# Mutations in a minibinder directed at a PIN domain-containing protein

The target is a PIN domain-containing protein from Pseudomonadota.

Target sequence (possibly a single domain of the protein): MIPAPQKIVLDTNVCLDLFVFRDPRWAALLAALESGAVQAITREDCRMEYLVVLHYPHLPLDEASRAVSAARFDALITLVAPPVSGIRLPVCTDKDDQKFLELARDASADILITKDKALLKLARKTAKAGLFKIMVPEAWLPAG

Starting binder sequence: QNEYSAAELKRQKKRQKRLLKVMKEHAEISGDEELWESYRKGYKKDLKELKRLIKEAEAEEAAQ

Here is the predicted structure of the unmutated complex.
């Protein structure tokens, strides 16, 4: 039996690193997404945040490369609409980031990958609750 | 009149500040100081305008 791939949630800045900048520090994570070795998931409001940010000025994107970056997100990250779990989440001090915690809980993700300190402060609480790990991209290791 | 509420404009400000950090990291990795300086200059100009729009939206909402 082949084990199910690790299920992950990526915050917006990690998605920018991977899909806009192709950050060489995260090449292994990008390769794992491309091969299907990990399953990245999103919810519509999280996806919309990424799409909105692609239109912010001064990114090194034109219309064509913005479309490519949006298409890479949609090709590599699965859009889900999981039912809301009744399990309590810790509250993020940044209200706009709570949606990533909700997604990770409701979709039963294994890991939330983020560079945001407000989310990272909650790592101990979510792990202790048996929900998911929260980590920086540097800490991510492929399963197995 | 602003097309966006004060709350949405504040979210845009926060997202642009986070993007500034991403751009700084990538400029440092690439060694491209000209890209960083150009981006930083554009950000400062856009931030000034965004703060003005936030104040206008707050005033408009308070008047309603």
């Amino acid at each position: 039996m082949i084990p199910a791939p690790q299920k992950i949630v990526l915050d917006t800045n990690v998605c920018l690193d991977l899909f806009v900048f192709r950050d060489p520090r995260w090449a292994a994570l990008l390769a794992a997404l491309e091969s299907g070795a990990v399953q990245a998931i999103t919810r519509e409001d999280c996806r919309m945040e990424y799409l909105v940010v692609l239109h912010y000025p001064h990114l090194p994107l034109d219309e064509a490369s913005r479309a490519v970056s949006a298409a890479r997100f949609d090709a590599l990250i699965t859009l889900v609409a999981p039912p809301v779990s009744g399990i309590r989440l810790p509250v993020c001090t940044d209200k706009d980031d709570q949606k990533f915690l909700e997604l990770a809980r409701d979709a039963s993700a294994d890991i939330l990958i983020t560079k945001d300190k407000a989310l990272l402060k909650l790592a101990r609480k979510t792990a202790k609750a048996g929900l998911f790990k929260i980590m920086v991209p540097e800490a991510w290791l492929p399963a197995g | 009149q602003n097309e966006y509420s004060a709350a949405e404009l504040k979210r845009q400000k926060k997202r642009q500040k986070r993007l500034l950090k991403v751009m700084k990291e990538h400029a440092e990795i690439s060694g491209d100081e000209e890209l960083w300086e150009s981006y930083r200059k554009g950000y400062k100009k856009d931030l000034k305008e965004l703060k003005r729009l936030i104040k206008e939206a707050e005033a408009e909402e308070a008047a309603q």

All structures and binding outcomes described here are computed predictions, not measurements.

## Step 1: Gln12→Leu and Gln16→Tyr

With Gln12→Leu and Gln16→Tyr in its first helix, the binder is predicted to underperform its parent, the starting design. Two polar amides give way to more hydrophobic side chains. Neither design can be placed reliably on the target, so contacts cannot explain the decline, and neither mutation can be blamed individually. Both are discarded.

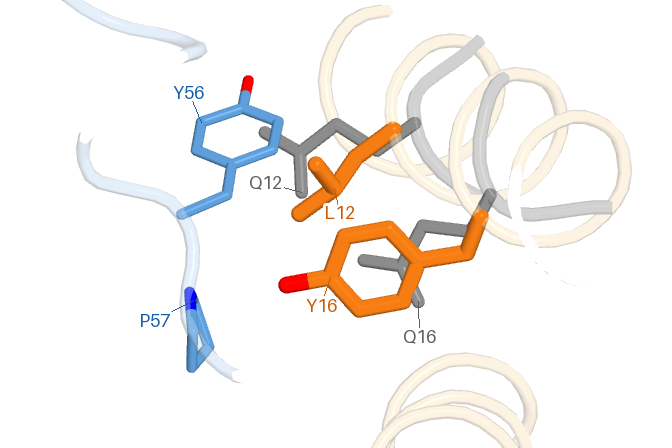
Gln12→Leu and Gln16→Tyr near target Tyr56 and Pro57, with the parent overlaid on the new pose; old side chains are gray, new ones orange and target residues blue. Throughout, dashed lines are the polar contacts of just the one model drawn; the discussion ignores those that don't recur across predictions.

## Step 2: Gln1→Asn

After Gln1→Asn, the modelled interface is plausibly about as stable as before. The mutation shortens the binder's N-terminal side chain by one methylene and keeps its amide, a change that may be too modest to matter. The binding mode remains uncertain, and the parent is retained.

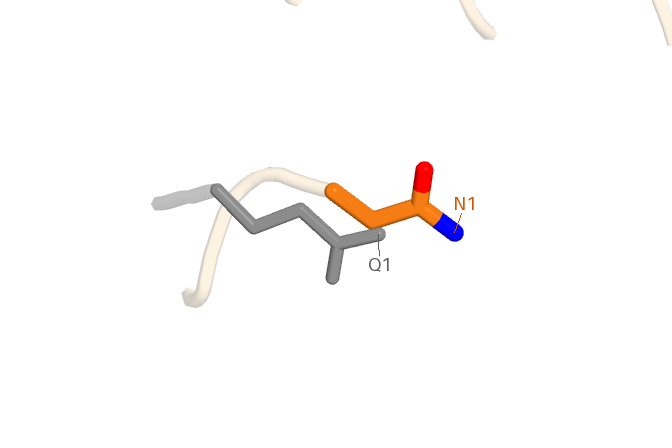
Gln1→Asn, with no target residue near enough to be drawn.

## Step 3: Lys14→Ala

Lys14→Ala is expected to render the binder less potent than the parent at binding the target. The first helix loses a long, positively charged side chain. That charge could be useful against acidic target residues, but without a dependable pose no partner can be assigned. Lys14 stays.

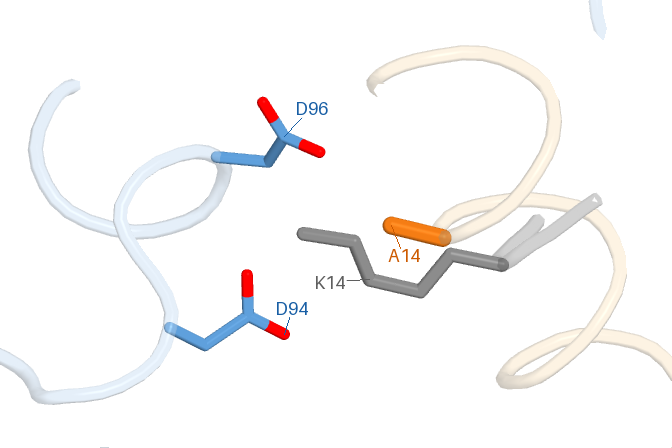
Lys14→Ala with target Asp94 and Asp96.

## Step 4: His26→Asn

For predicted binding to the target, His26→Asn is detrimental. Asparagine preserves some hydrogen-bonding capacity late in the first helix but lacks the reach and flat surface of the imidazole ring. Either loss might matter, although neither design docks clearly enough to tell. The mutation is dropped.

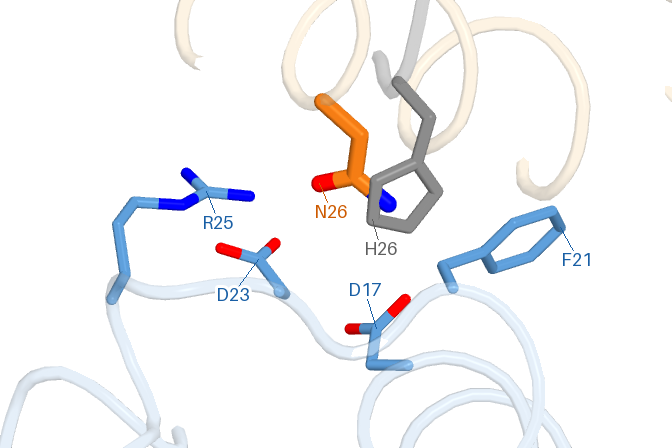
His26→Asn with target Asp17, Phe21, Asp23 and Arg25.

## Step 5: Arg11→Tyr

With Arg11→Tyr in place, the binder appears in the predictions to fall short of the parent. As in step 3, the first helix gives up a positive charge, which suggests that basic residues help here. With both poses unresolved, this remains an inference. Arg11 is kept.

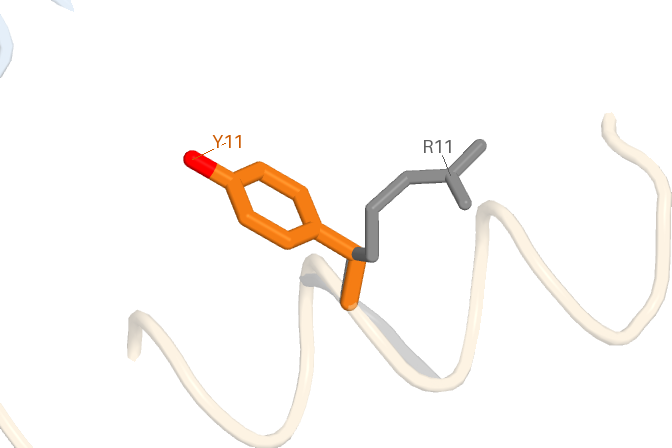
Arg11→Tyr, with the parent overlaid on the new pose and no target residue within drawing range.

## Step 6: His26→Tyr

The computed interface after His26→Tyr is plausibly less stable than the parent's. No trustworthy contacts are available, but a larger aromatic residue and a smaller amide have now both fared worse, so histidine's particular size and polarity may matter. The starting design remains the parent.

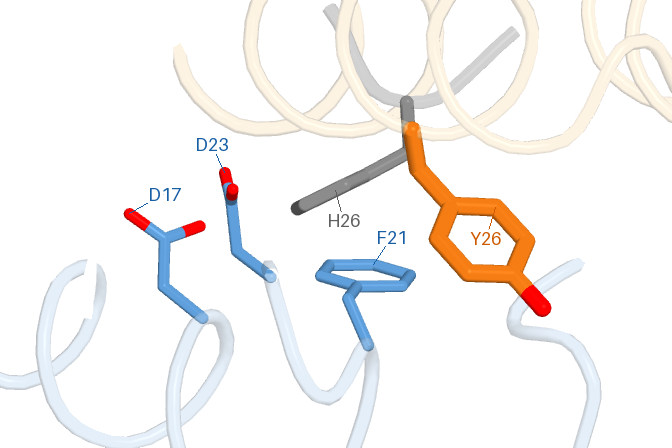
His26→Tyr with target Asp17, Phe21 and Asp23.

## Step 7: Gln16→Leu and Glu25→Lys

Together, Gln16→Leu and Glu25→Lys are predicted to make the binder less potent than the parent. One removes a polar group from the first helix, and the other reverses a charge farther along it. Their effects cannot be separated, and the uncertain docking offers no explanation. Neither is carried forward.

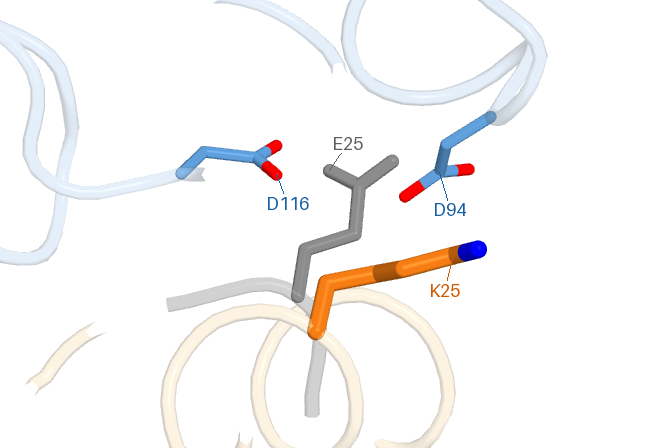
Glu25→Lys with target Asp94 and Asp116, the parent overlaid on the new pose.

## Step 8: Leu19→Val

For binding to the target, Leu19→Val is computed to be beneficial. Unlike its parent, the variant adopts a well-defined pose, in which Val19 on the first helix lies against target Leu16, Val53, Tyr56 and Leu59. Valine remains hydrophobic but is shorter than leucine, and may let the helix settle closer to this nonpolar patch. Leucine's own contacts are unknown, so the comparison is tentative. This variant becomes the parent.

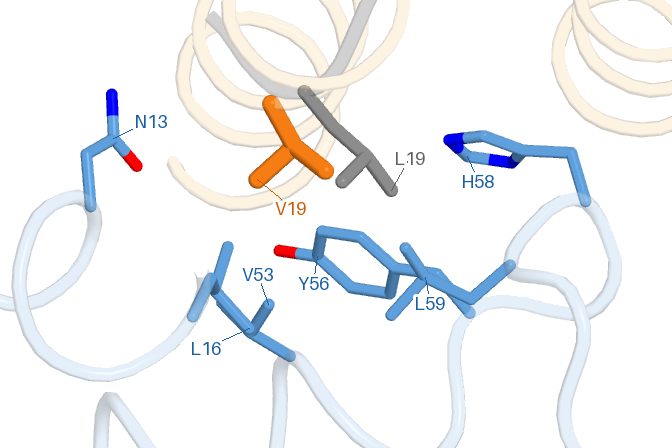
Leu19→Val among target Asn13, Leu16, Val53, Tyr56, His58 and Leu59.

## Step 9: His26→Met

With His26→Met in place, the binder is predicted to underperform the parent by a wide margin. The parent's His26 rests against target Phe21, whereas the variant has no reliable placement at all. A flexible thioether presumably cannot replace a compact, polar ring, in keeping with the asparagine and tyrosine results. His26 is retained.

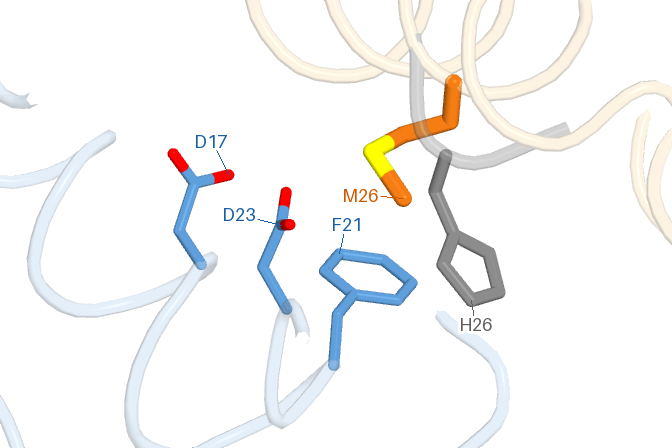
His26→Met overlaid on the parent's pose, with target Asp17, Phe21 and Asp23.

## Step 10: Gln16→Met

After Gln16→Met, the modelled interface is plausibly about as stable as the parent's. Gln16 touches target Tyr56 and His58, while methionine keeps only Tyr56.

Elsewhere, binder Arg18 gains a salt bridge to target Glu49, Val22 a contact with target Leu16, and His26 a hydrogen bond to target Asp17. In exchange, binder Arg15, Val19 and Asp46 lose their packing against target Glu49, Leu16 and Pro57, respectively. The gains and losses seem to cancel, and the parent is unchanged.

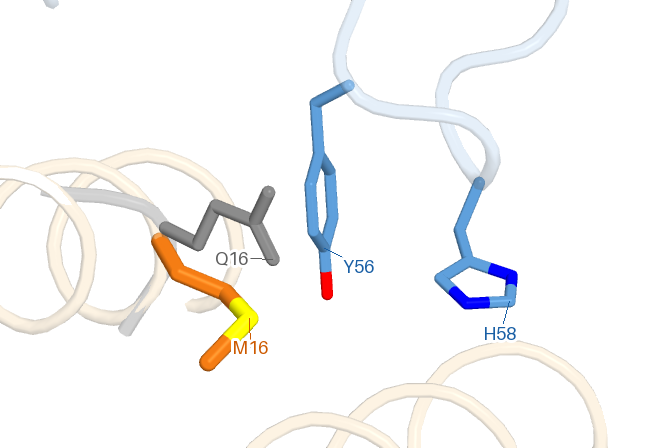
Gln16→Met with target Tyr56 and His58.

## Step 11: Asp46→Ala

Asp46→Ala is expected to render the binder far more potent than the parent at binding the target. Asp46, on the second helix, contacts target Pro57 and His58 and forms hydrogen bonds to both the backbone and the side chain of His58. Alanine keeps only the Pro57 contact.

The first helix adjusts as well. Binder Arg15 gains a hydrogen bond to target Tyr56 and loses its salt bridge to target Glu49. The backbone of binder Gln16 now hydrogen-bonds to target His58, and binder Val19 exchanges target Val53 for His58. One reading is that stripping water from the carboxylate costs more than its hydrogen bonds repay, whereas a small, helix-favoring alanine suits the proline and frees His58 to engage the first helix. The variant becomes the parent.

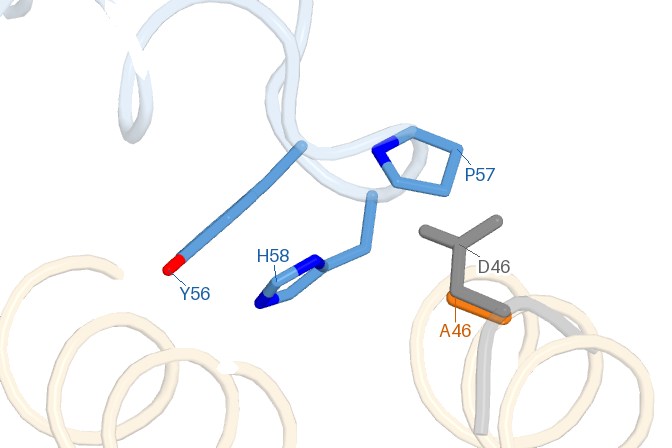
Asp46→Ala with target Tyr56, Pro57 and His58.

## Step 12: Leu20→Met

For predicted binding, Leu20→Met is essentially neutral. Both side chains reach from the first helix to target His58. The backbone of binder Arg18 gains a hydrogen bond to target Asn13, while binder Val19 loses touch with target His58. These similarly sized hydrophobic residues seem interchangeable here, and Leu20 is kept.

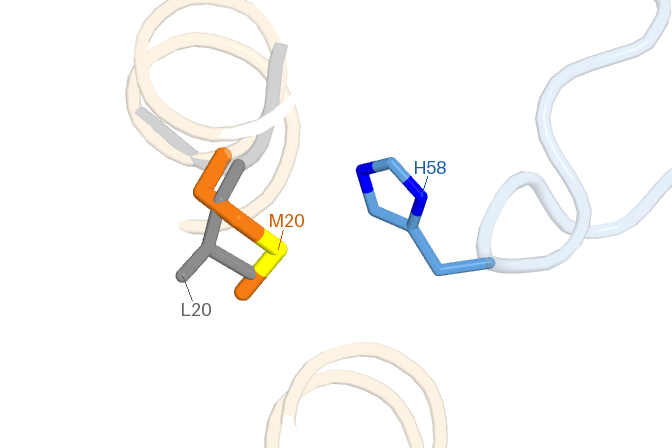
Leu20→Met beside target His58.

## Step 13: Met23→Tyr

Carrying Met23→Tyr, the binder is modelled as binding much more weakly than the parent. Met23, on the first helix, fits among target Phe21, His58 and Leu59, but with tyrosine the pose is no longer well defined. Methionine can bend to fill such a space, whereas a rigid, hydroxyl-bearing ring probably crowds it. The mutation is discarded.

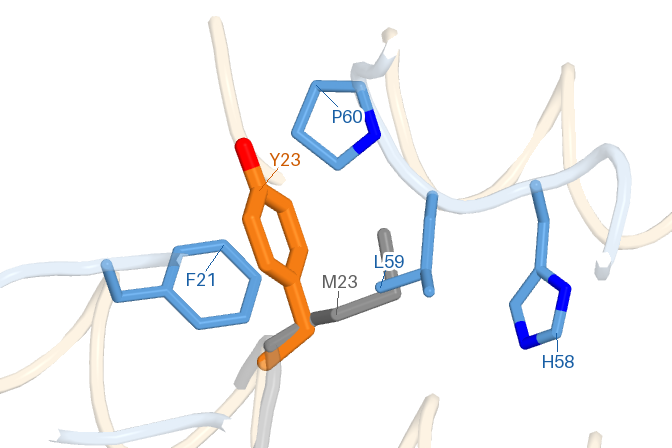
Met23→Tyr overlaid on the parent's pose, with target Phe21, His58, Leu59 and Pro60.

## Step 14: Gln12→Arg and Gly42→Ala

The computed interface after Gln12→Arg and Gly42→Ala is plausibly more stable than the parent's. On the first helix, arginine lies against target Tyr56, as glutamine does. On the second, Gly42 only grazes target His58, while alanine makes a packing contact with it.

The added methyl group may fill a gap and stiffen the helix, and arginine may offer the tyrosine ring a better partner. Neither mutation is tested alone, so the credit belongs to the pair. Both are carried forward in the new parent.

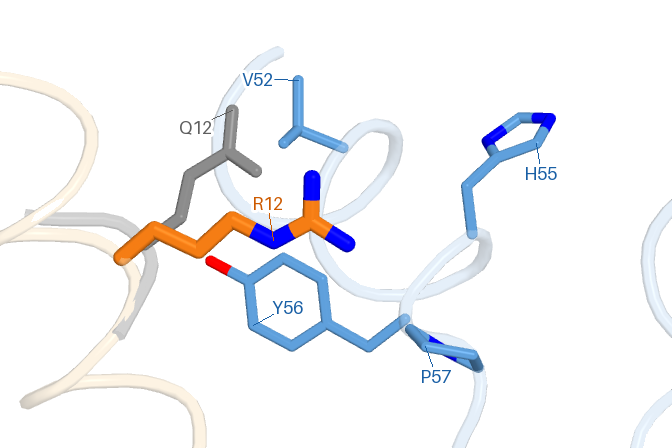
Gln12→Arg with target Val52, His55, Tyr56 and Pro57.

## Step 15: Gln16→His

Gln16→His is predicted to leave the binder far less potent than the parent. Gln16 lies along target Tyr56 and His58, with its backbone hydrogen-bonded to the latter, and the variant cannot be docked with confidence. Since methionine is tolerated in an earlier parent, the position may need a flexible, unbranched chain more than an amide. The leucine and tyrosine variants agree, though each carries a second mutation. Gln16 stays.

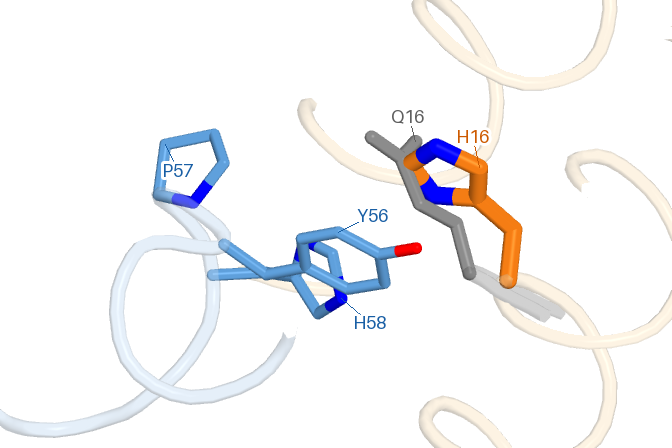
Gln16→His with target Tyr56, Pro57 and His58.

## Step 16: His26→Tyr and Ile29→Ser

For modelled binding, the combination of His26→Tyr and Ile29→Ser is strongly detrimental. In the parent, His26 hydrogen-bonds to target Asp17 and contacts target Phe21 and Asp23, while Ile29, near the end of the first helix, covers target Pro24 and Arg25. The variant lacks a dependable pose.

Tyrosine may be too long to preserve the hydrogen bond, and serine offers little nonpolar surface. His26→Tyr alone is unfavorable in step 6, but the share due to Ile29→Ser is unknown. Both are dropped.

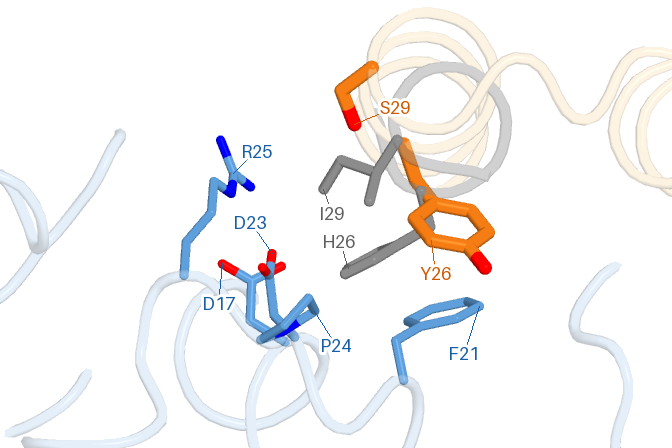
His26→Tyr and Ile29→Ser overlaid on the parent's pose, with target Asp17, Phe21, Asp23, Pro24 and Arg25.

## Step 17: Ser5→Thr

With Ser5→Thr in place, the binder appears roughly to match the parent in predicted binding. The position lies in the binder's N-terminal loop, where neither residue makes a lasting contact with the target, so the extra methyl group probably has little to act on. The parent is retained.

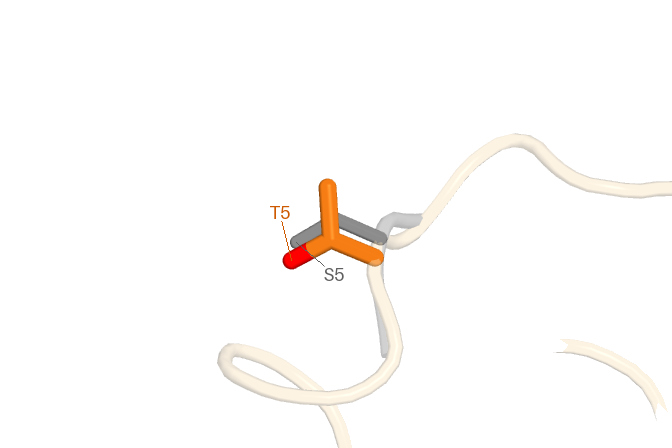
Ser5→Thr, with no target residue close enough to be shown.

## The design with Gln12→Arg, Leu19→Val, Gly42→Ala and Asp46→Ala

The best design overall is the one from step 14. It has a confidently modelled interface and is predicted to bind far better than the starting design.

Final binder sequence: QNEYSAAELKRRKKRQKRVLKVMKEHAEISGDEELWESYRKAYKKALKELKRLIKEAEAEEAAQ

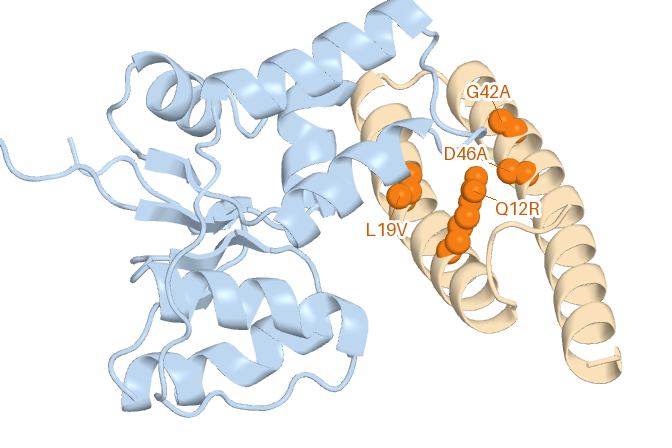
The final complex, with the target in pale blue, the binder in pale orange and the side chains that differ from the start as orange spheres.

## What the predictions favor against this target

The predictions favor a hydrophobic center of modestly sized side chains. Binder Val19 meets target Leu16, Tyr56, His58 and Leu59, Val22 meets target Asn13 and Phe21, and Met23 spans target Phe21, His58 and Leu59. Extra bulk seems unwelcome, as valine is preferred to leucine at position 19 and methionine strongly to tyrosine at position 23.

Both binder helices engage the target loop from Tyr56 to Pro60. On the first, position 16 favors flexible glutamine or methionine, and histidine is best avoided. On the second, binder Tyr39 and Tyr43 contact target Pro60 and His58, respectively, and position 46 strongly favors alanine over aspartate despite the hydrogen bonds lost. Binder Ala42 and Arg12 are supported as a pair.

Charged residues border this center. Binder Arg11, Lys14, Arg15 and Arg18 form salt bridges with an acidic patch comprising target Glu49, Asp94, Asp96 and Asp97, which may explain the cost of replacing Arg11 or Lys14 in the starting design. Binder Glu25 pairs with target Arg25 and Lys115, although it also sits near the like charge of target Asp17. Next to it, binder His26 combines a hydrogen bond to target Asp17 with packing against target Phe21 and is preferred to asparagine, tyrosine and methionine, while binder Ile29 extends the contact to target Pro24 and Arg25.

Conservative changes at binder positions 1, 5 and 20 make little predicted difference. The predictions favor keeping the basic face of the first helix and the histidine at position 26, while avoiding rings at positions 16 and 23 and an aspartate at position 46.